Side-chain replacements in a nanobody modelled against a bacterial nucleotidyltransferase

The nanobody covers a largely helical surface of a bacterial nucleotidyltransferase domain-containing protein, where arginines lie beside nonpolar and aromatic side chains and a strand runs nearby. All structures and effects on binding described here are plausible estimates from computation, not measurements.

Target sequence: MKPDSPTIAELVQRIVAVANPVRIILFGSAAREEMTPDSDLDVLVVVPEGQHRRRTAGKIYMNLIGFGTPVDVVVATEDDLQRYGDNFSLVYYPVLREGKEVYAAS

Starting nanobody: QVQLVESGGGLVQAGGSLRLSCAVSGRTSSIDDMGWFRQAPGKEREFVAGINWRDGSSYVADSAKGRFTISRDNAKNSVYLQMDSLKPEDTALYYCAAVRITRGSSRYGYGAEYYWGQGTQVTVSS

Predicted starting complex, target first:
Amino acid sequence: MKPDSPTIAELVQRIVAVANPVRIILFGSAAREEMTPDSDLDVLVVVPEGQHRRRTAGKIYMNLIGFGTPVDVVVATEDDLQRYGDNFSLVYYPVLREGKEVYAAS
Amino acid sequence: QVQLVESGGGLVQAGGSLRLSCAVSGRTSSIDDMGWFRQAPGKEREFVAGINWRDGSSYVADSAKGRFTISRDNAKNSVYLQMDSLKPEDTALYYCAAVRITRGSSRYGYGAEYYWGQGTQVTVSS
Repeated sequence: MKPDSPTIAELVQRIVAVANPVRIILFGSAAREEMTPDSDLDVLVVVPEGQHRRRTAGKIYMNLIGFGTPVDVVVATEDDLQRYGDNFSLVYYPVLREGKEVYAAS
Repeated sequence: QVQLVESGGGLVQAGGSLRLSCAVSGRTSSIDDMGWFRQAPGKEREFVAGINWRDGSSYVADSAKGRFTISRDNAKNSVYLQMDSLKPEDTALYYCAAVRITRGSSRYGYGAEYYWGQGTQVTVSS
């Protein structure tokens, strides 16, 4: 199954409303169109350098209350992706290659 | 466990002010963010304002910007929502919420646990 477009659009809106993402990348079963009714939405939220990863996650999860679908959030800075994006043993590697970008600033 | 109890709701005329309080008890040291949500009849629950529990930085929904202020008092384990210039469209059941960020499945991912209060009614007459 693939996630419906209104659900993804609402997810993006809720993240952008409280954070300043550069990109939002959907990954995991949603990106592979292999979702079941019990599947979480997996997202990588890329933020500008200098932003605090855990505090960004706090804002995002606060605004995901009542969203209706469980979401797993990974927060990375642009520097994280430049430094670690080619490391095949880290989460960024498959996300950057197989993920679906659902939001980009400018 | 974390328990949240709201107070301070009531009836107020348009243009008036109210201050909502949320008393927090239990394992409060594990809370990352606190916030306020509201739900009007027939509408979805919507975010109003949030605050980082540890550093006090706040963020406010566009509908409340310039009119509502969220604050905390860690000594009293409380979060407040000061609502000024109230309008009839602010009429809703207001909920306090807390988020605890948890470790996800990888060292880069996060999960969350959520806690809710029972709500306090705010009614703004025209």

Numbering is sequential along each chain and follows no antibody scheme. Replaced residues belong to the binder, and their contact partners to the target. Each variant is compared with the reference, the best design so far, initially the starting nanobody.

Gly35→Asn/Tyr114→His alters a glycine that grazes Met62 and a CDR3 tyrosine that lies against Tyr61 and Ile65, hydrogen bonding to the Tyr61 backbone. The calculation strongly disfavors the pair. No reliable binding mode emerges, so neither replacement can be singled out.

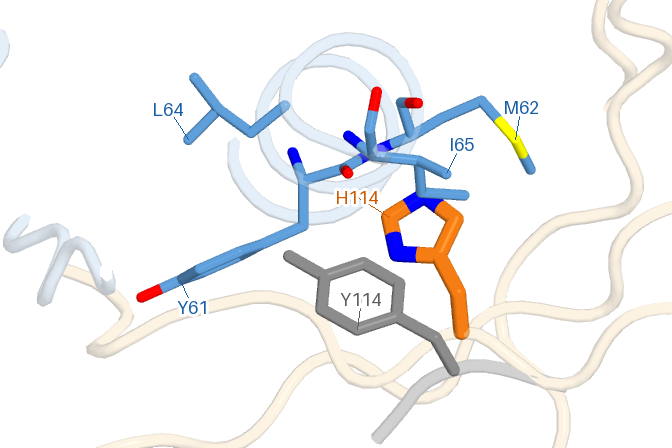
Tyr114→His, overlaid on the earlier pose near Tyr61, Met62 and Ile65, with the old side chain gray, the new one orange and target residues blue. Each close-up shows one of several predicted models, with close polar atoms joined by dashes; the text follows the consensus of the predictions, so the two can differ.

Asn52→Gln lengthens a CDR2 side chain that only brushes Arg55. The calculation is indifferent. Glutamine rests on Arg55 and hydrogen bonds to its backbone, perhaps at an offsetting cost in flexibility.

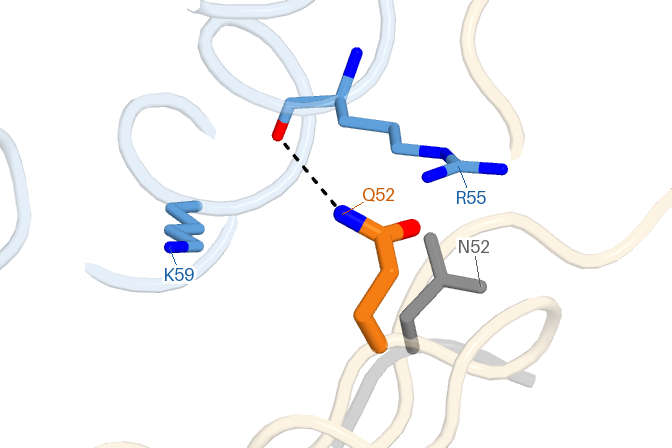
Asn52→Gln beside target Arg55 and Lys59.

Ile101→Leu reshapes a CDR3 residue that sits against Arg54, Ala57, Gly58 and Tyr61, with a backbone hydrogen bond to Arg54. It is favored by the calculation and becomes the reference. Leucine keeps these neighbors without the hydrogen bond; branching farther from the backbone may better fit the hollow over the small alanine and glycine.

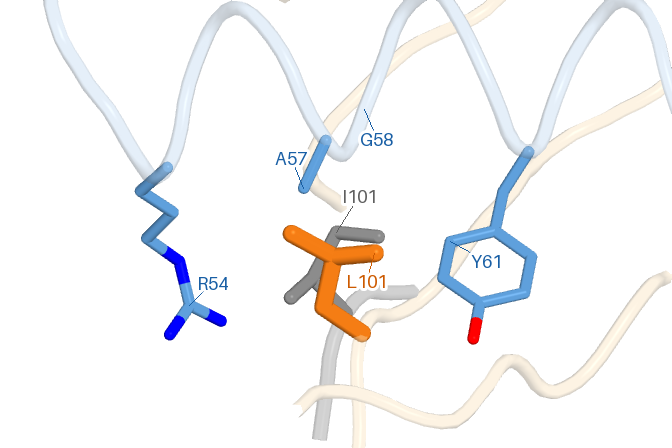
Ile101→Leu among target Arg54, Ala57, Gly58 and Tyr61.

In Met34→Trp/Tyr110→Val, the methionine hardly reaches Met62, while the tyrosine covers Arg54, Ala57 and Tyr61 and hydrogen bonds through its backbone to Tyr61 and Val73. This variant is disfavored. Val110 retains only the Tyr61 contacts, and Trp34 gains nothing. The lost backbone pairing with Val73 or the tryptophan's bulk could be responsible.

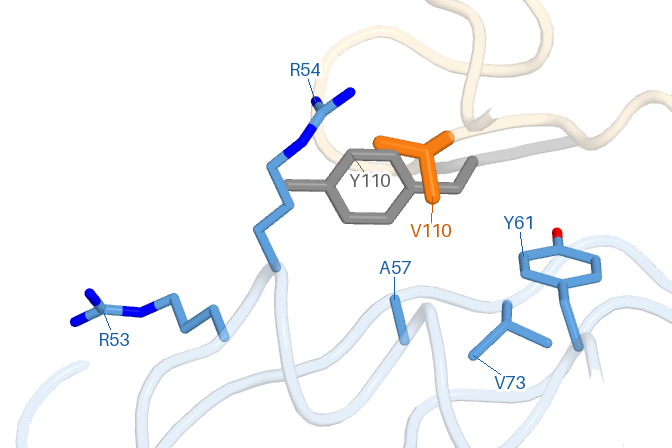
Tyr110→Val near target Arg54, Ala57, Tyr61 and Val73.

Asp32→Tyr/Tyr108→Ser replaces a CDR1 aspartate salt-bridged to Arg54 and a CDR3 ring resting on Leu90 and Val91. It is heavily disfavored by the calculation. The complex cannot be placed with confidence, possibly because one or both anchors are needed.

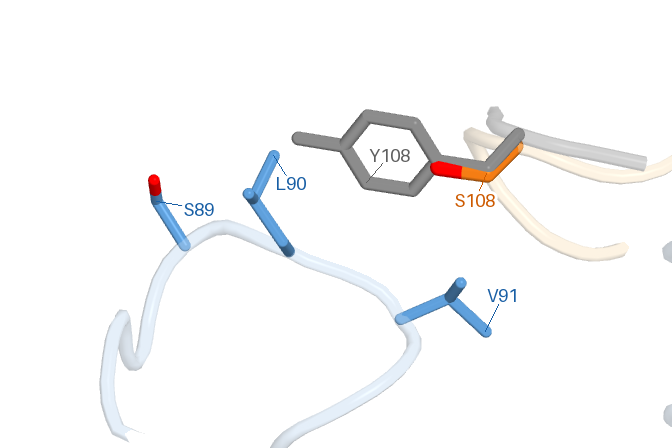
Tyr108→Ser beside target Ser89, Leu90 and Val91.

Ser105→Arg/Tyr108→Gly changes the same ring together with a serine hydrogen bonded to Asp72. The calculation favors this pair, which is carried forward. Arg105 forms salt bridges with Asp40, Asp42 and Asp72, while Gly108 merely skims Val74. Charge complementarity is the likely gain, although glycine may also relax the loop.

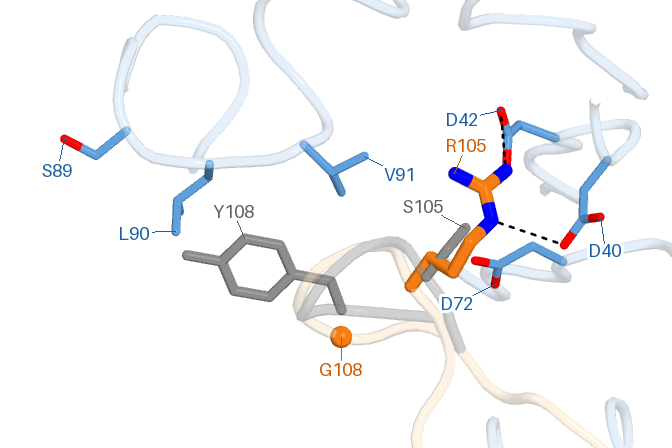
Ser105→Arg/Tyr108→Gly with target Asp40, Asp42, Asp72, Leu90 and Val91.

Asp32→Leu/Ala97→Thr alters the salt-bridge partner of Arg54 and an alanine at the fringe of Met62 and Ile65. The result is strongly disfavored. Again no dependable pose is found, which casts suspicion on the lost aspartate without clearing the threonine.

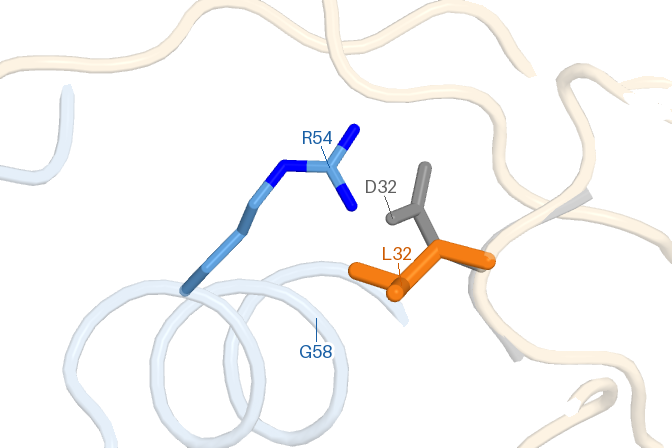
Asp32→Leu near target Arg54 and Gly58.

Leu101→Ala/Ser106→Asn shortens the leucine in the helical hollow and replaces a serine that contacts Phe27 and, through its backbone, Asp72. The calculation disfavors it by a wide margin. Ala101 reaches only Arg54; Asn106 keeps Phe27, adds Val91 and hydrogen bonds to Asp42 instead of Asp72. Emptying the hollow plausibly outweighs these additions.

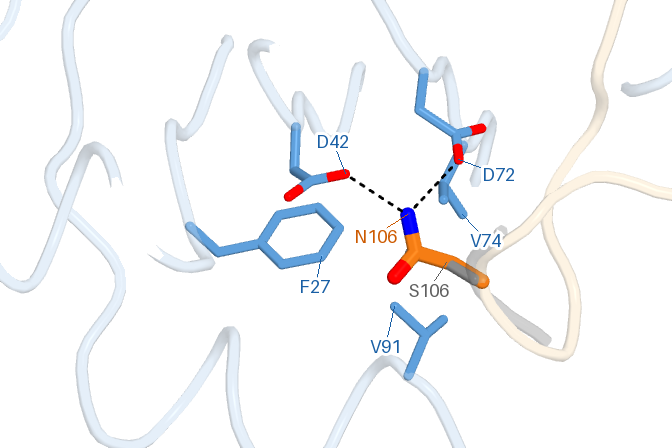
Ser106→Asn among target Phe27, Asp42, Asp72 and Val91.

Tyr59→Asp/Arg107→Val replaces a CDR2 ring lying on Val18, Lys59 and Met62 and an arginine in marginal contact with Ser89 and Val91. This combination is disfavored. Asp59 scarcely meets Lys59, Val107 only grazes Val91, and binder Phe47 leaves Met62 and Asn63. Uncovering the nonpolar surface around Met62 probably contributes.

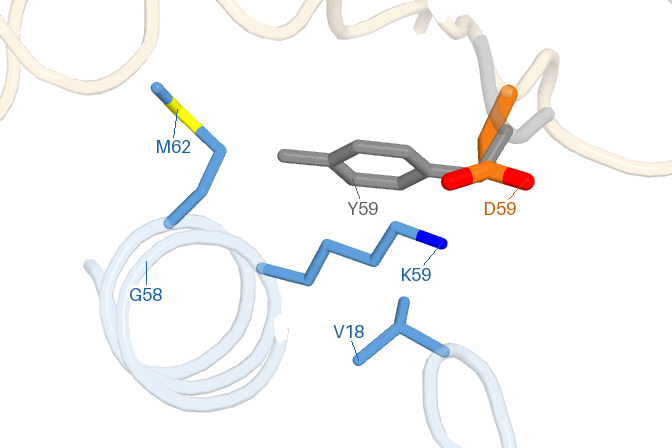
Tyr59→Asp beside target Val18, Lys59 and Met62.

Tyr110→Asn/Tyr114→Lys removes the ring lying on Arg54 and Ala57 and the ring lying on Tyr61 and Ile65. The calculation shows no clear preference, and the reference stays. Asn110 preserves the backbone bonds to Tyr61 and Val73, and Lys114 still touches Ile65, suggesting that neither ring is essential.

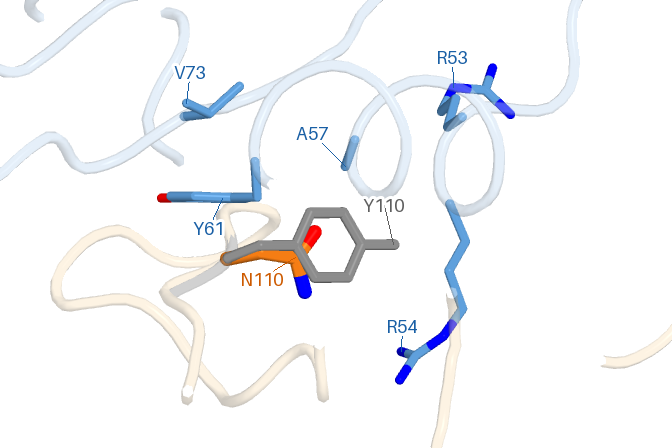
Tyr110→Asn near target Arg54, Ala57, Tyr61 and Val73.

Arg105→Ser/Gly111→Arg changes the arginine at the acidic cluster and a glycine just touching Tyr61. The variant is neither favored nor disfavored. Ser105 makes no lasting contact, but Arg111 bridges to Asp40 and Asp72, and binder Gly108 pairs with the Val75 backbone. The cluster apparently accepts a positive charge from either position.

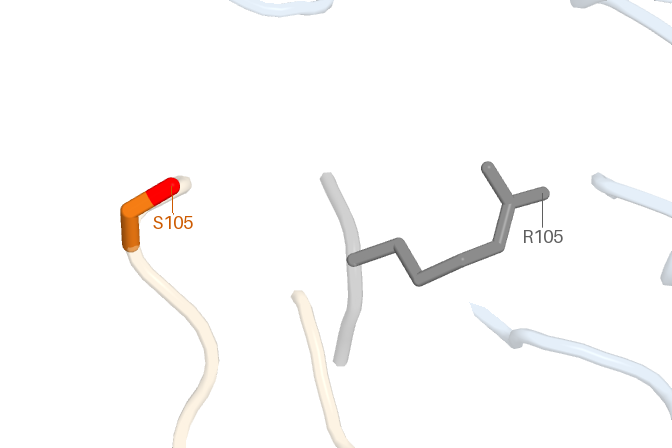
Arg105→Ser, with the old binder overlaid on the new pose and no target residue near enough to draw.

Met34→Val/Tyr114→Val shrinks the methionine bordering Met62 and the tyrosine on Tyr61 and Ile65. Favored by the calculation, it becomes the reference. Val34 remains peripheral and Val114 keeps only Ile65. The contacts do not explain the gain, which might arise within the nanobody.

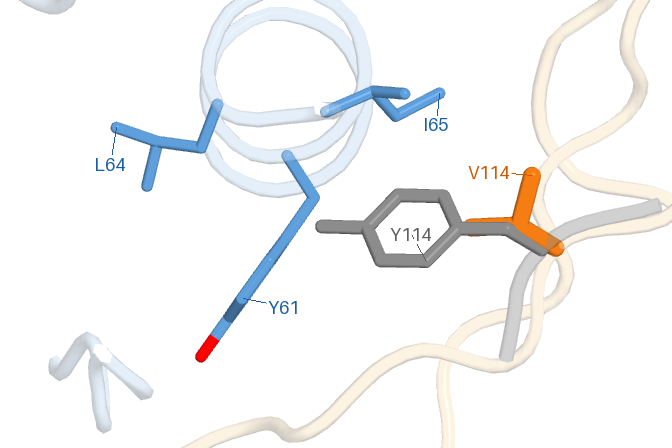
Tyr114→Val beside target Tyr61, Leu64 and Ile65.

Asp33→Asn/Tyr110→Ser neutralizes a CDR1 residue resting on Gly58 and removes the ring over Arg54, Ala57 and Tyr61. The calculation strongly disfavors this. Asn33 adds Met62, and Ser110 keeps its backbone bonds. Since Asn110 was tolerated earlier, the loss of negative charge near the basic helix is the likelier cause, though it is not isolated.

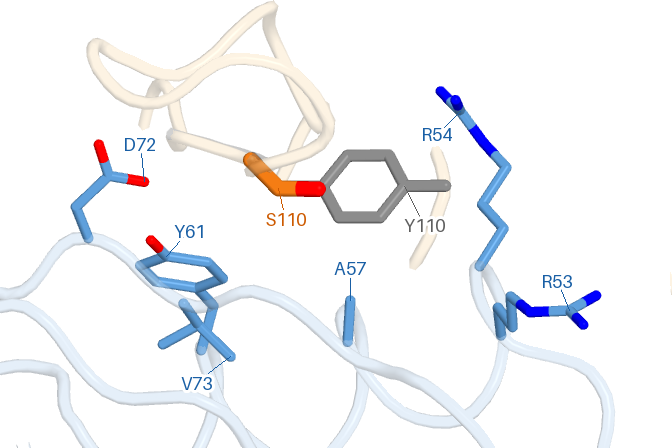
Tyr110→Ser near target Arg54, Ala57, Tyr61 and Val73.

Ala97→Met enlarges the residue at the base of CDR3 that lightly touches Met62 and Ile65. It is sharply disfavored. Methionine presses against both, while binder Phe47 loses Asn63 and binder Tyr59 loses Val18, as though the extra volume wedges the surfaces apart.

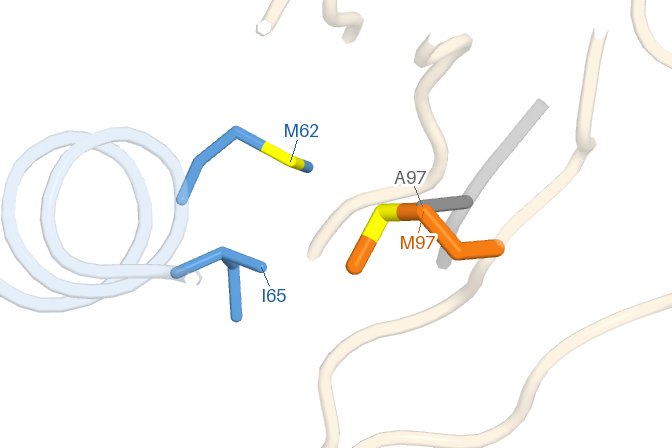
Ala97→Met against target Met62 and Ile65.

Asp33→Tyr puts a ring in place of the aspartate over Gly58. This replacement is greatly disfavored by the calculation. Tyrosine reaches Met62 and hydrogen bonds to the Arg55 backbone, but binder Asp55 and Tyr59 lose their packing with Arg55 and Val18, respectively. Crowding may contribute, although lost charge would account for the asparagine variant too.

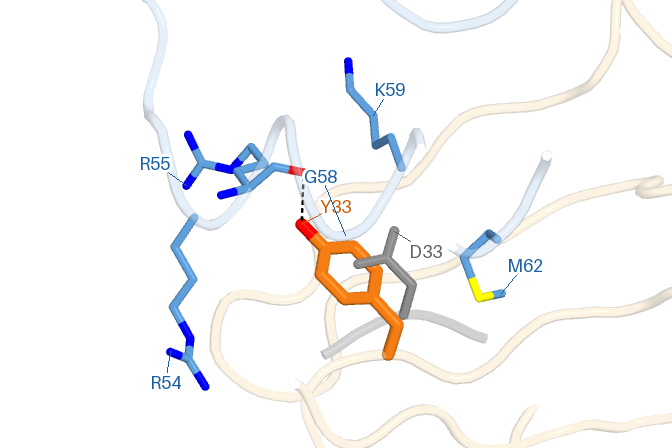
Asp33→Tyr among target Arg54, Arg55, Gly58 and Met62.

Asn52→Asp/Tyr59→Trp changes an asparagine now resting on Arg55 and the ring on Val18, Lys59 and Met62. The calculation disfavors the pair. Asp52 gains a salt bridge to Arg55, but Trp59 misses Val18 and binder Phe47 loses Asn63. The larger ring may fit less well than tyrosine.

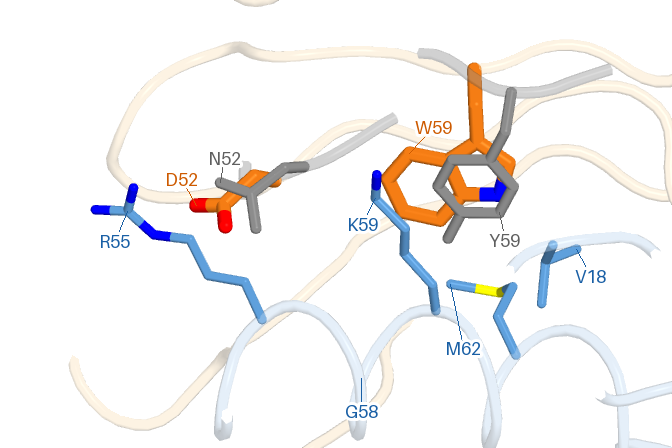
Asn52→Asp/Tyr59→Trp near target Val18, Arg55, Lys59 and Met62.

Asp32→Met/Val114→Met replaces the aspartate paired with Arg54 and the valine on Ile65. The variant is strongly disfavored. Each methionine touches the same partner as before, but the salt bridge is gone. That loss is common to all the position 32 variants and is the simplest explanation, though never tested alone.

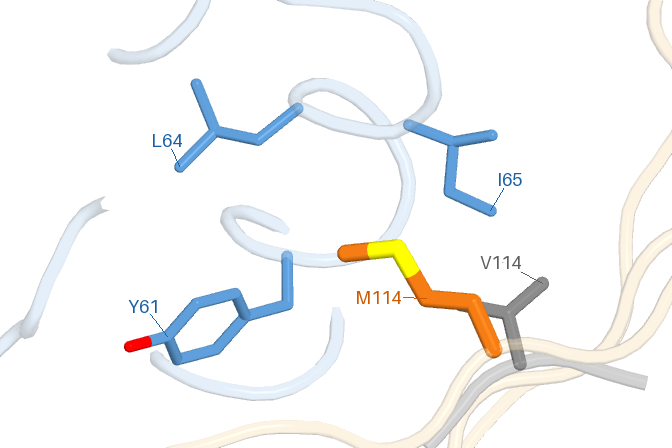
Val114→Met beside target Tyr61, Leu64 and Ile65.

Gly104→Asn/Tyr110→Phe alters a glycine skirting Asp72 and removes the hydroxyl from the ring over Arg54, Ala57 and Tyr61. The calculation rates it about level with the reference, which is retained. Phe110 keeps Arg54, Ala57 and the backbone bonds, so the hydroxyl seems dispensable. Asn104 finds no stable partner, and binder Arg105 loses Asp40 without evident net cost.

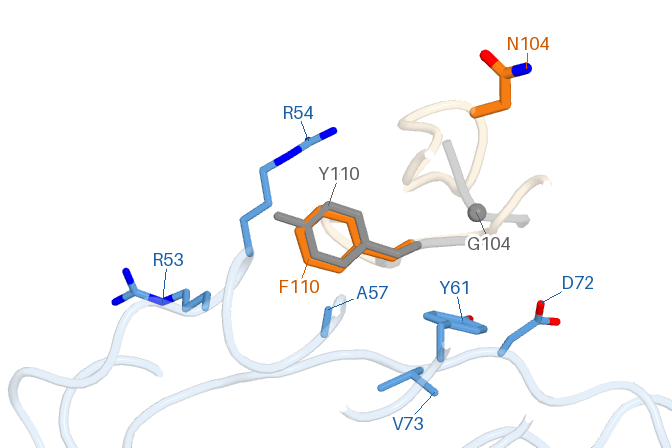
Gly104→Asn/Tyr110→Phe near target Arg54, Ala57, Tyr61, Asp72 and Val73.

Leu101→Trp/Arg107→Val enlarges the leucine over Arg54, Ala57, Gly58 and Tyr61 and replaces the arginine bordering Ser89 and Val91. It is markedly disfavored by the calculation. The nanobody adopts a different pose, with Trp101 on Tyr61 and Met62 and Val107 out of steady contact. Tryptophan is probably too large for the hollow, although Val107 also appeared in an earlier disfavored variant.

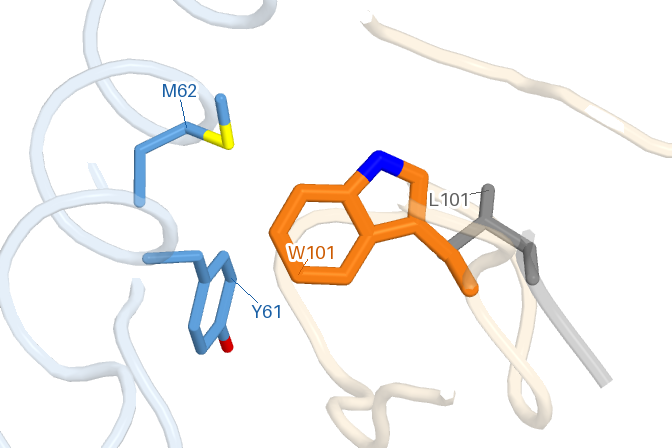
Leu101→Trp with target Tyr61 and Met62, the old binder overlaid on the new pose.

The best design carries Met34→Val/Ile101→Leu/Ser105→Arg/Tyr108→Gly/Tyr114→Val. The calculation strongly favors it over the start and predicts its interface with confidence.

Final nanobody: QVQLVESGGGLVQAGGSLRLSCAVSGRTSSIDDVGWFRQAPGKEREFVAGINWRDGSSYVADSAKGRFTISRDNAKNSVYLQMDSLKPEDTALYYCAAVRLTRGRSRGGYGAEVYWGQGTQVTVSS

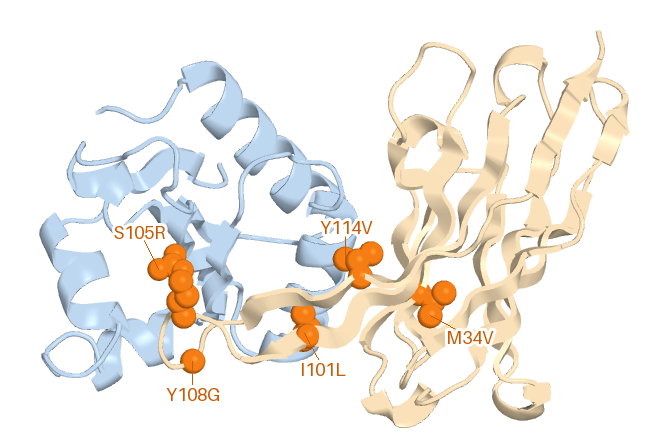
The final complex, with the target pale blue, the binder pale orange and side chains differing from the start as orange spheres.

On this target, the predictions favor a binder that meets the basic helix with acidic side chains: Asp32 paired with target Arg54, Asp55 with target Arg55, and Asp33 over Gly58. They favor a medium aliphatic residue, leucine among those tried, at position 101, and an arginine from position 105 or 111 at the target's acidic cluster. Position 110 appears to matter mainly through its backbone bonds to Tyr61 and Val73. The target's nonpolar patch around Met62 and Ile65 is covered by binder Phe37, Phe47, Tyr59, Val99 and Trp116, with valine sufficient at 114.

The predictions argue against removing the CDR1 aspartates, enlarging Ala97, replacing Tyr59 with aspartate or tryptophan, and making position 101 much smaller or larger, though most of these replacements were tested in pairs. Added contacts are not reliably favored, especially when they displace existing ones.